A binder at this site on D-beta-hydroxybutyrate dehydrogenase from Pseudomonadota faces mixed chemistry. Helices and loops present hydrophobic side chains beside charged groups and backbone atoms, which need new partners when water is displaced. The binder here was a nanobody (VHH). All structures and outcomes came from prediction, and no affinity was measured.

Target sequence: MYKRQKSAYVAAKHALLGLSKVLAKEGAAHNVRSHVVCPGFVRTPLVDKQIPEQAKELGISEEDVVKKVMLGGTVDGVFTTVEDVAETVRFLASFPSAALTGQSFVVSHGWFMQ

Starting nanobody: QVQLQESGGGLVQAGGSLRLSCAVSGIPVGRFIMYWYRQAPGKQRELVAIIFFDGSIKYADSAKGRFTISRDNTKNTVYLQMDNLKPEDTAVYYCNALRGYDKYWGQGTQVTVSS

In silico complex, binder last:
Amino acid sequence: MYKRQKSAYVAAKHALLGLSKVLAKEGAAHNVRSHVVCPGFVRTPLVDKQIPEQAKELGISEEDVVKKVMLGGTVDGVFTTVEDVAETVRFLASFPSAALTGQSFVVSHGWFMQ
Amino acid sequence: QVQLQESGGGLVQAGGSLRLSCAVSGIPVGRFIMYWYRQAPGKQRELVAIIFFDGSIKYADSAKGRFTISRDNTKNTVYLQMDNLKPEDTAVYYCNALRGYDKYWGQGTQVTVSS
Repeated sequence: MYKRQKSAYVAAKHALLGLSKVLAKEGAAHNVRSHVVCPGFVRTPLVDKQIPEQAKELGISEEDVVKKVMLGGTVDGVFTTVEDVAETVRFLASFPSAALTGQSFVVSHGWFMQ
Repeated sequence: QVQLQESGGGLVQAGGSLRLSCAVSGIPVGRFIMYWYRQAPGKQRELVAIIFFDGSIKYADSAKGRFTISRDNTKNTVYLQMDNLKPEDTAVYYCNALRGYDKYWGQGTQVTVSS
């Protein structure tokens, strides 16, 4: 999504963060925990389409689009995968105490979403 | 939340110099790929210069040897130093940021080069 303008996407994202915090507070009495998981840069069909377009626009190779443009902000040059997100969700869901609740987790190979 | 503000444009004689600034708010400038475009009246916008996450730089042919892009992480600002300006450099110059799926544009600053 193009984020040049504030949009329904941005508003919905903030609402999800707020809702999760409320769910954590109200759910505590019922042994319910709540979190938000924020995936980083994920390889999608949209990303695959953008690679050749950005390579042409910027005058660089497709390999360099991936390395320098898309993954350049990561610490290890790797896309976040569905498996990365799934493992994070499993850890949060199975955490053996109420100590961990009401938090957001960025799963991004060090790439900042904020 | 993220805002880009260009400044430093103006009227200059051919052969002169200007330094454009792009102040970034909300997120550290090093988390973006930063670049400059320009657009002259009645023409399509064109890329001028890029600075990547690792500090490597690419210039358009029209800018090579005359323009210098740089980044100051302490001031959270990207610069475009423009030397030996020519009338064909007259345009609105836009600072742009790219992070992941998100693109951000500044409002632009006018550069006018008189002959």

Numbering runs sequentially along each chain, without an antibody scheme. Each round made substitutions in the binder, starting from and compared with the best design so far.

## Round 1: positions 52 and 98

Tyrosine in place of Phe52, with valine in place of Leu98, left predicted binding essentially unchanged. In CDR2, Tyr52 still met target Lys68 but lost Ile60, and in CDR3 the shorter valine lost target Val69. The contacts did not explain why this cost so little. The starting design stayed.

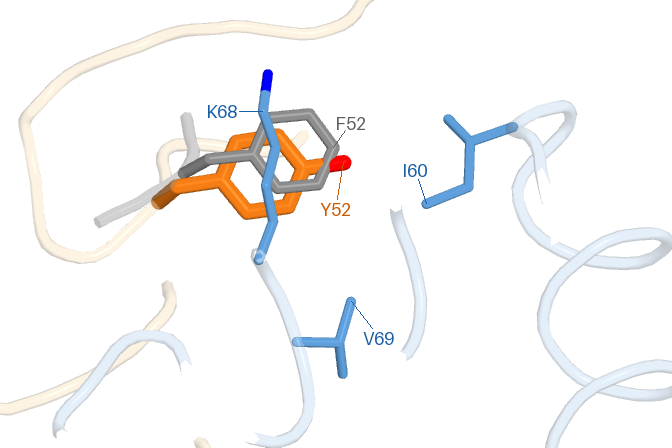
Tyrosine (orange) in place of Phe52 (gray), with target Ile60, Lys68 and Val69 (blue). Dashes in these pictures mark polar contacts in a single prediction; only those that persist from model to model count as bonds in the text.

## Round 2: positions 52 and 54

Isoleucine in place of Phe52 and glutamate in place of Asp54 ranked lower. Phe52 had rested against target Ile60 and Lys68, while Asp54 had no stable partner. The variant could not be placed reliably, leaving the cause uncertain.

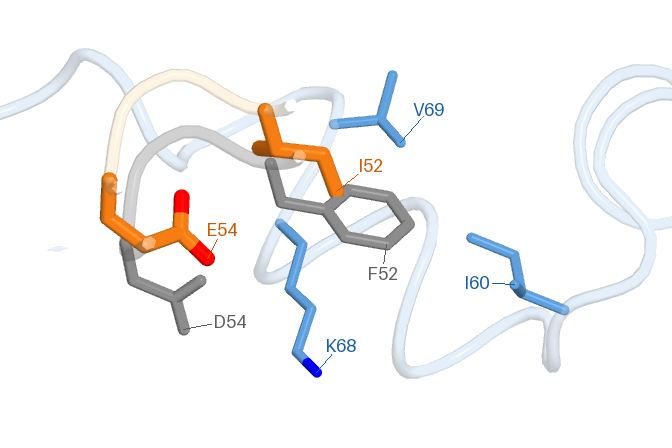
Isoleucine and glutamate in place of Phe52 and Asp54, with target Ile60, Lys68 and Val69.

## Round 3: positions 52 and 58

With isoleucine in place of Phe52 and tyrosine in place of Lys58, the design came out behind in the prediction. Lys58 had lain along target Gly59 and Ile60. Again no trustworthy pose emerged, casting suspicion on the shared isoleucine, which was never tried alone.

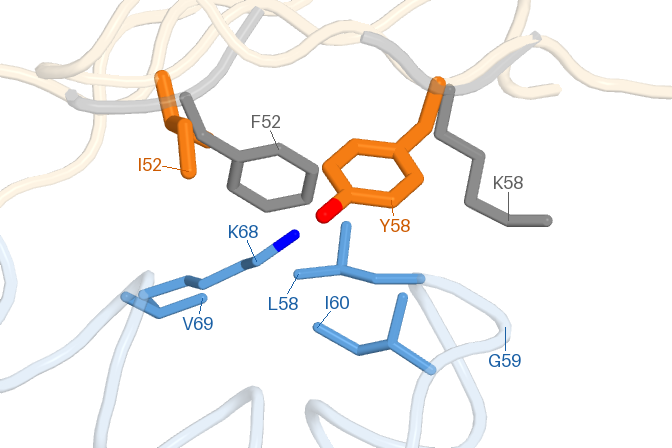
Isoleucine and tyrosine in place of Phe52 and Lys58, overlaid on the earlier pose, with target Gly59, Ile60 and Lys68.

## Round 4: position 101

Leucine in place of Tyr101 improved predicted binding and was carried forward. This CDR3 tyrosine had touched target Phe41, whereas leucine also reached Leu46, Val47 and Gln50. A branched, nonpolar side chain probably fitted this largely hydrophobic patch better. Binder Leu98 and Lys103 gained contacts with target Gln54 and Glu57, although binder Arg99 lost hydrogen bonds to the target backbone.

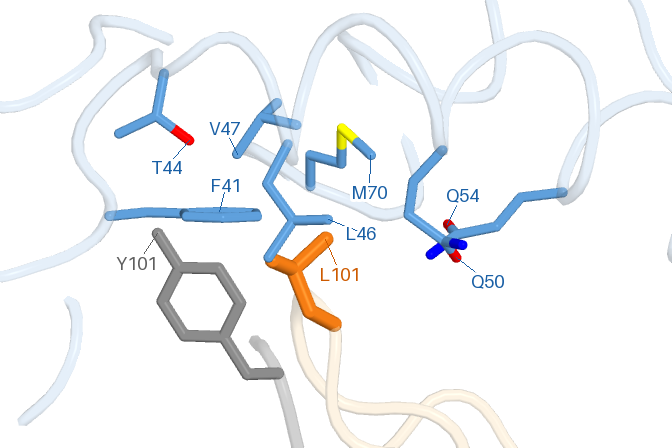
Leucine in place of Tyr101, with target Phe41, Leu46, Val47 and Gln50.

## Round 5: positions 50 and 104

Phenylalanine in place of both Ile50 and Tyr104 ranked lower. Position 50 shifted from target Leu58 to Ile60, and position 104 left target Gln5, only grazing Tyr2 and Arg4. Binder Tyr37 and Lys103 lost contacts with target Glu57, which may have outweighed new hydrogen bonds from CDR3.

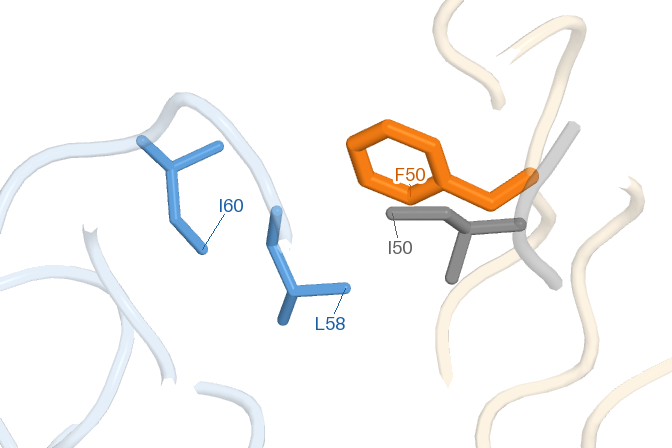
Phenylalanine in place of Ile50, with target Leu58 and Ile60.

## Round 6: positions 28 and 35

Serine in place of Pro28 and leucine in place of Tyr35, both in CDR1, came out ahead in the prediction and were kept. Position 28 had no lasting contact either way. Leu35 gave up tyrosine's hydrogen bond to target Glu57 and only brushed Leu58.

The benefit may have been indirect. Framework Tyr37 moved its hydrogen bond from the backbone of target Glu57 to the side chain, while binder Arg99 and Gly100 gained bonds to the backbones of target Trp111 and Val69, respectively.

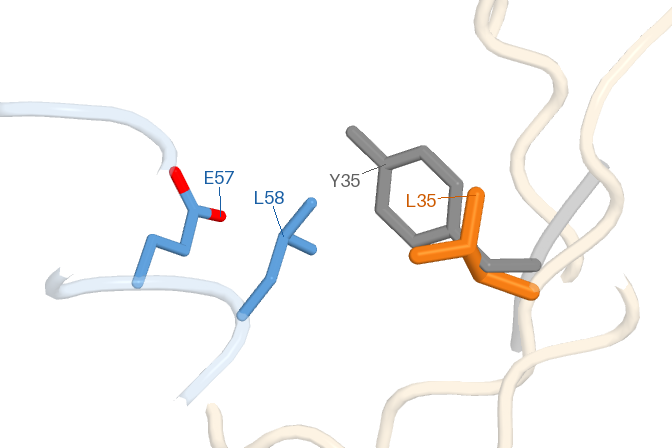
Leucine in place of Tyr35, with target Glu57 and Leu58.

## Round 7: positions 33 and 53

Valine in place of Ile33, with methionine in place of Phe53, ranked higher, and both were retained. Val33 preserved the contact with target Val69. Met53 kept target Gly72 but released Lys68 and Val69, while binder Ser56 gained a hydrogen bond to Lys68. Removing the ring perhaps made room for that bond, but neither substitution was isolated.

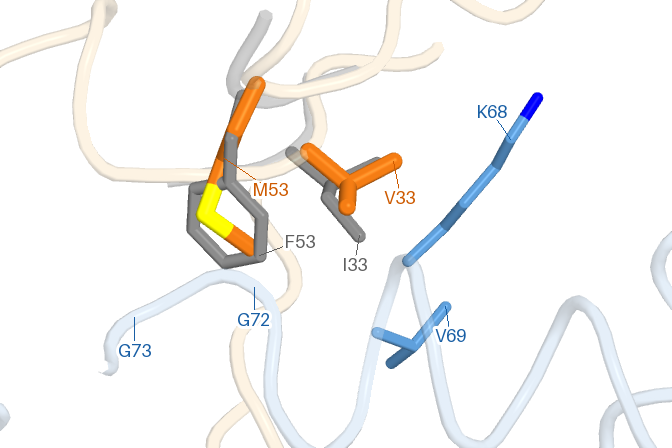
Valine and methionine in place of Ile33 and Phe53, with target Lys68, Val69 and Gly72.

## Round 8: positions 33 and 58

Proline in place of Val33 and arginine in place of Lys58 reduced predicted binding. Pro33 still touched target Val69, and Arg58 added hydrogen bonds to the backbones of target Leu58 and Gly59. However, binder Arg99 lost its bonds to target Gly73 and Trp111, and Gly100 its bond to Val69, apparently a poor exchange.

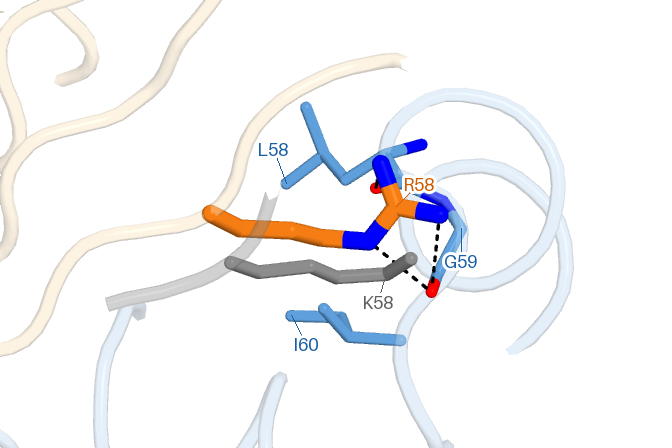
Arginine in place of Lys58, with target Leu58, Gly59 and Ile60.

## Round 9: positions 100 and 101

Asparagine in place of Gly100 and alanine in place of Leu101 ranked far lower. Asn100 touched target Phe41 but lacked glycine's backbone hydrogen bonds to Gln54 and Val69. Alanine seemed too short for leucine's hydrophobic patch, and binder Arg99 also lost its bonds to the target backbone.

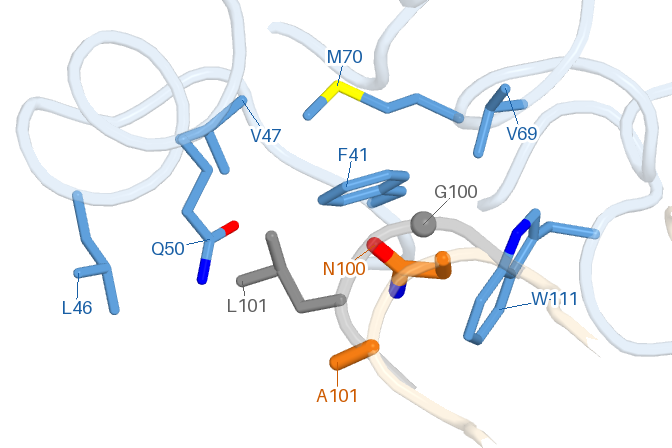
Asparagine and alanine in place of Gly100 and Leu101, with target Phe41, Leu46, Val47 and Val69.

## Round 10: position 100

With glutamate in place of Gly100, predicted binding was reduced. Glutamate preserved glycine's backbone bonds, added packing against target Phe41, Met70 and Trp111, and hydrogen-bonded to Trp111. Yet binder Arg99 lost its bonds to target Gly73 and Trp111, suggesting that a side chain here disturbed its neighbor.

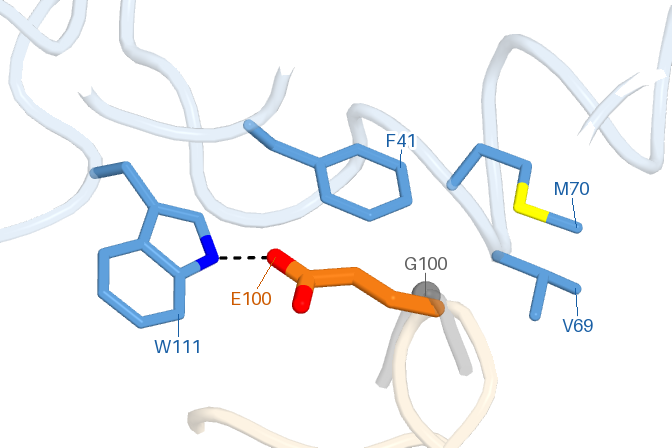
Glutamate in place of Gly100, with target Phe41, Met70 and Trp111.

## Round 11: positions 31 and 54

Tryptophan in place of Arg31 and phenylalanine in place of Asp54 came out behind in the prediction. Arginine, rich in hydrogen-bond donors, had engaged the target backbone at Gly73, Gly110 and Trp111, whereas tryptophan found no stable partner. Position 54 traded a faint contact with target Lys68 for one with Gly72, and binder Ser56 lost its bond to Lys68.

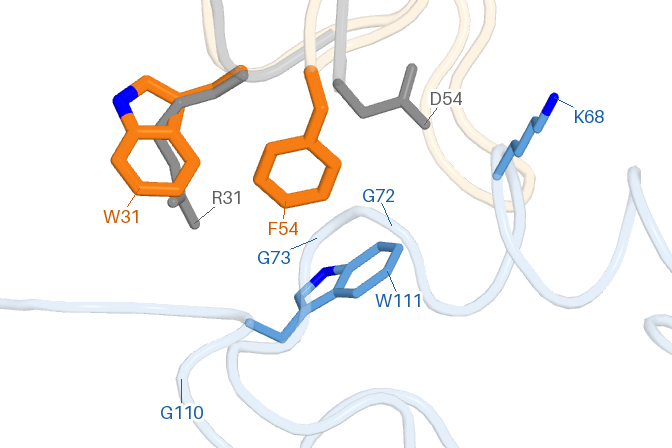
Tryptophan and phenylalanine in place of Arg31 and Asp54, with target Lys68, Gly73, Gly110 and Trp111.

## Round 12: positions 54 and 100

Leucine in place of Asp54, with threonine in place of Gly100, greatly reduced predicted binding. Leu54 lost aspartate's light touch on target Lys68. Thr100 met target Phe41 and Met70 but lost the backbone bond to Val69, perhaps because its branching constrained the loop. Binder Ser56 and Arg99 also lost hydrogen bonds.

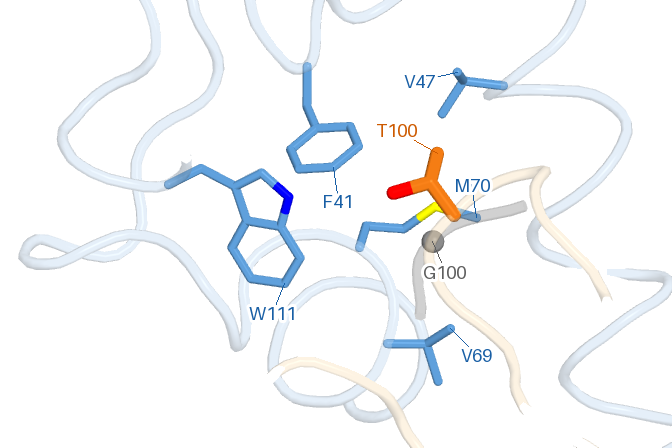
Threonine in place of Gly100, with target Phe41, Val69 and Met70.

## Round 13: positions 98 and 100

Tyrosine in place of Leu98 and glutamate in place of Gly100 ranked far lower. Tyr98 kept leucine's contacts and added a hydrogen bond to target Gln54, but position 100 lost its backbone bonds, and binder Tyr37 and Arg99 lost hydrogen bonds too. Glutamate alone had cost less, so tyrosine's bulk probably worsened the fit in this pairing.

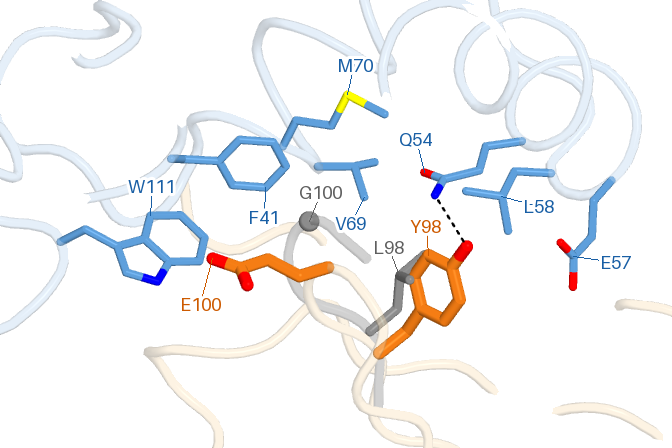
Tyrosine and glutamate in place of Leu98 and Gly100, with target Phe41, Gln54, Val69 and Trp111.

## Round 14: positions 99 and 101

Phenylalanine in place of Arg99 and serine in place of Leu101 reduced predicted binding. Phe99 still lay against target Trp111, but its ring could not supply arginine's hydrogen bonds. Ser101 bonded to target Gln50 while leaving the hydrophobic patch. Either loss could have mattered.

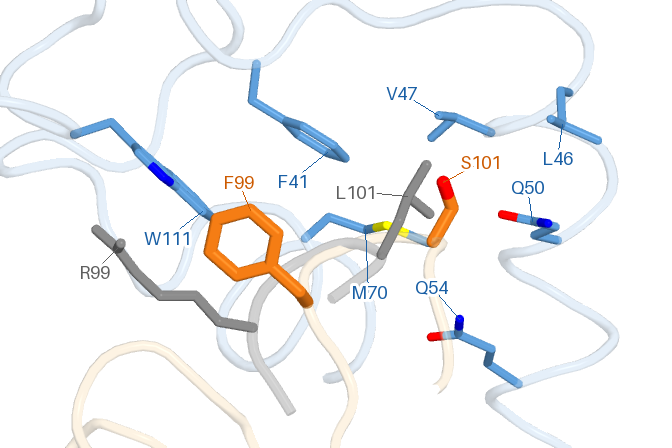
Phenylalanine and serine in place of Arg99 and Leu101, with target Phe41, Gln50 and Trp111.

## Round 15: position 100

Tryptophan in place of Gly100 came out behind in the prediction. It retained the backbone bonds and spread across target Phe41, Val42, Val47, Met70 and Phe79. Its neighbors apparently paid for this bulk: binder Arg99 lost its bonds to the target backbone, and Leu101 lost target Phe41.

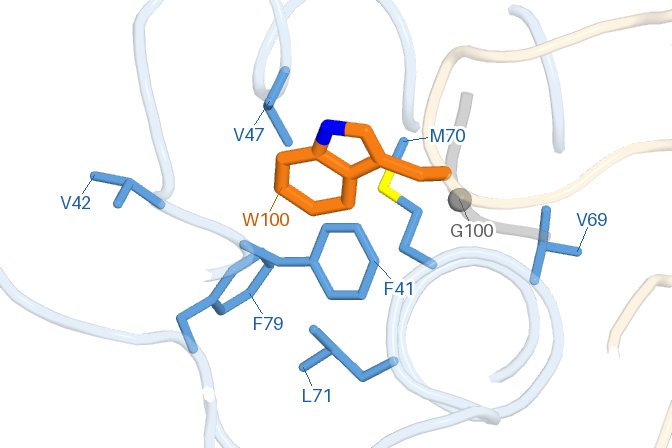
Tryptophan in place of Gly100, with target Phe41, Val42, Val47, Met70 and Phe79.

## Round 16: position 101

Isoleucine in place of Leu101 ranked about level, and leucine stayed. Isoleucine missed target Phe41 but still covered Leu46, Val47, Gln50 and Met70, suggesting that the patch accepted either branching pattern at this size.

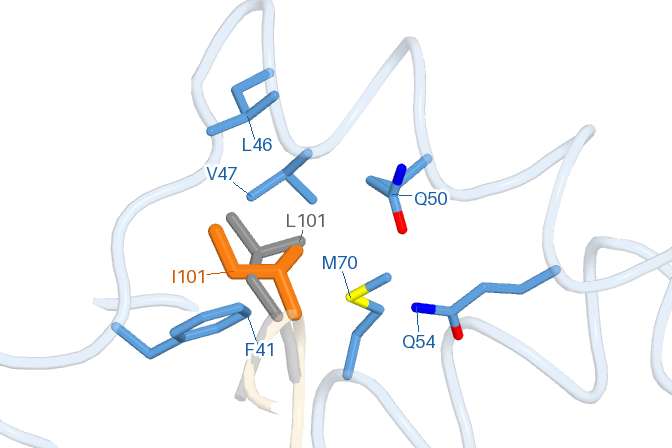
Isoleucine in place of Leu101, with target Phe41, Leu46, Val47, Gln50 and Met70.

## Round 17: positions 99 and 101

With threonine in place of Arg99 and serine in place of Leu101, the design ranked lower. Threonine touched target Trp111 but seemed too short to reach arginine's backbone partners. Serine again traded broad hydrophobic packing for a hydrogen bond to target Gln50.

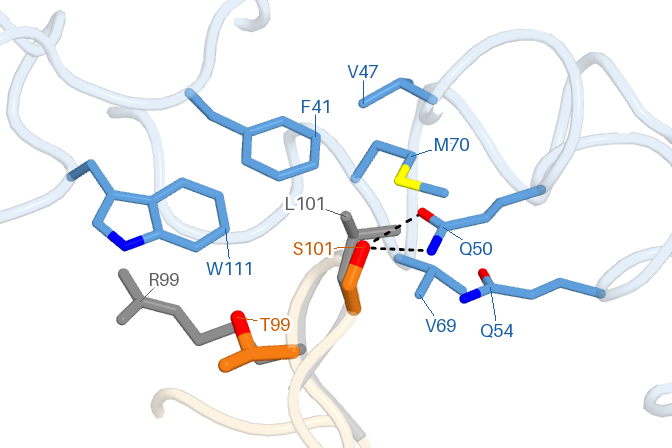
Threonine and serine in place of Arg99 and Leu101, with target Phe41, Gln50 and Trp111.

## The resulting design

The best design overall came from round 7 and carried Ser28, Val33, Leu35, Met53 and Leu101. It ranked far higher than the start, with moderate confidence in its predicted interface.

Final nanobody: QVQLQESGGGLVQAGGSLRLSCAVSGISVGRFVMLWYRQAPGKQRELVAIIFMDGSIKYADSAKGRFTISRDNTKNTVYLQMDNLKPEDTAVYYCNALRGLDKYWGQGTQVTVSS

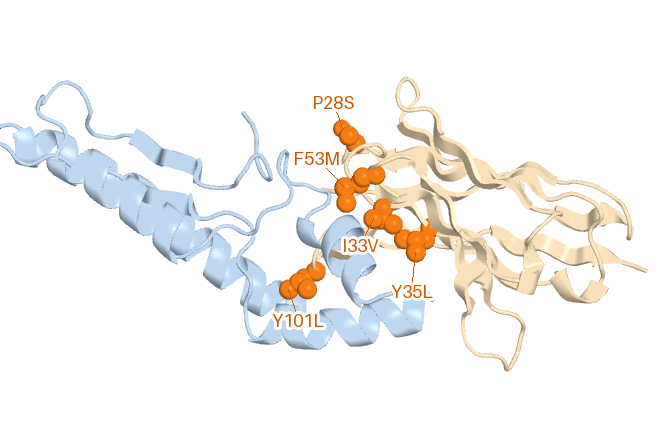
The final complex, with the target pale blue, the binder pale orange and side chains that differ from the start as orange spheres.

The predictions favored a CDR3 with arginine at 99 to bond to the target backbone, glycine at 100, and leucine or isoleucine at 101 for the patch around target Leu46, Val47 and Met70. Around it, binder Arg31, Tyr37 and Ser56 supplied hydrogen bonds, while hydrophobic Val33, Leu47, Ile50, Phe52 and Leu98 covered target Leu58, Ile60 and Val69.

They disfavored every side chain tried at binder position 100, each accompanied by the loss of Arg99's hydrogen bonds. On the weaker evidence of paired substitutions, they also disfavored small residues at 101, isoleucine at 52, tyrosine at 98 and replacing Arg31 or Arg99. Preserving the hydrogen bonds to the backbones of target Val69, Gly73 and Trp111 tended to rank above adding contacts at their expense.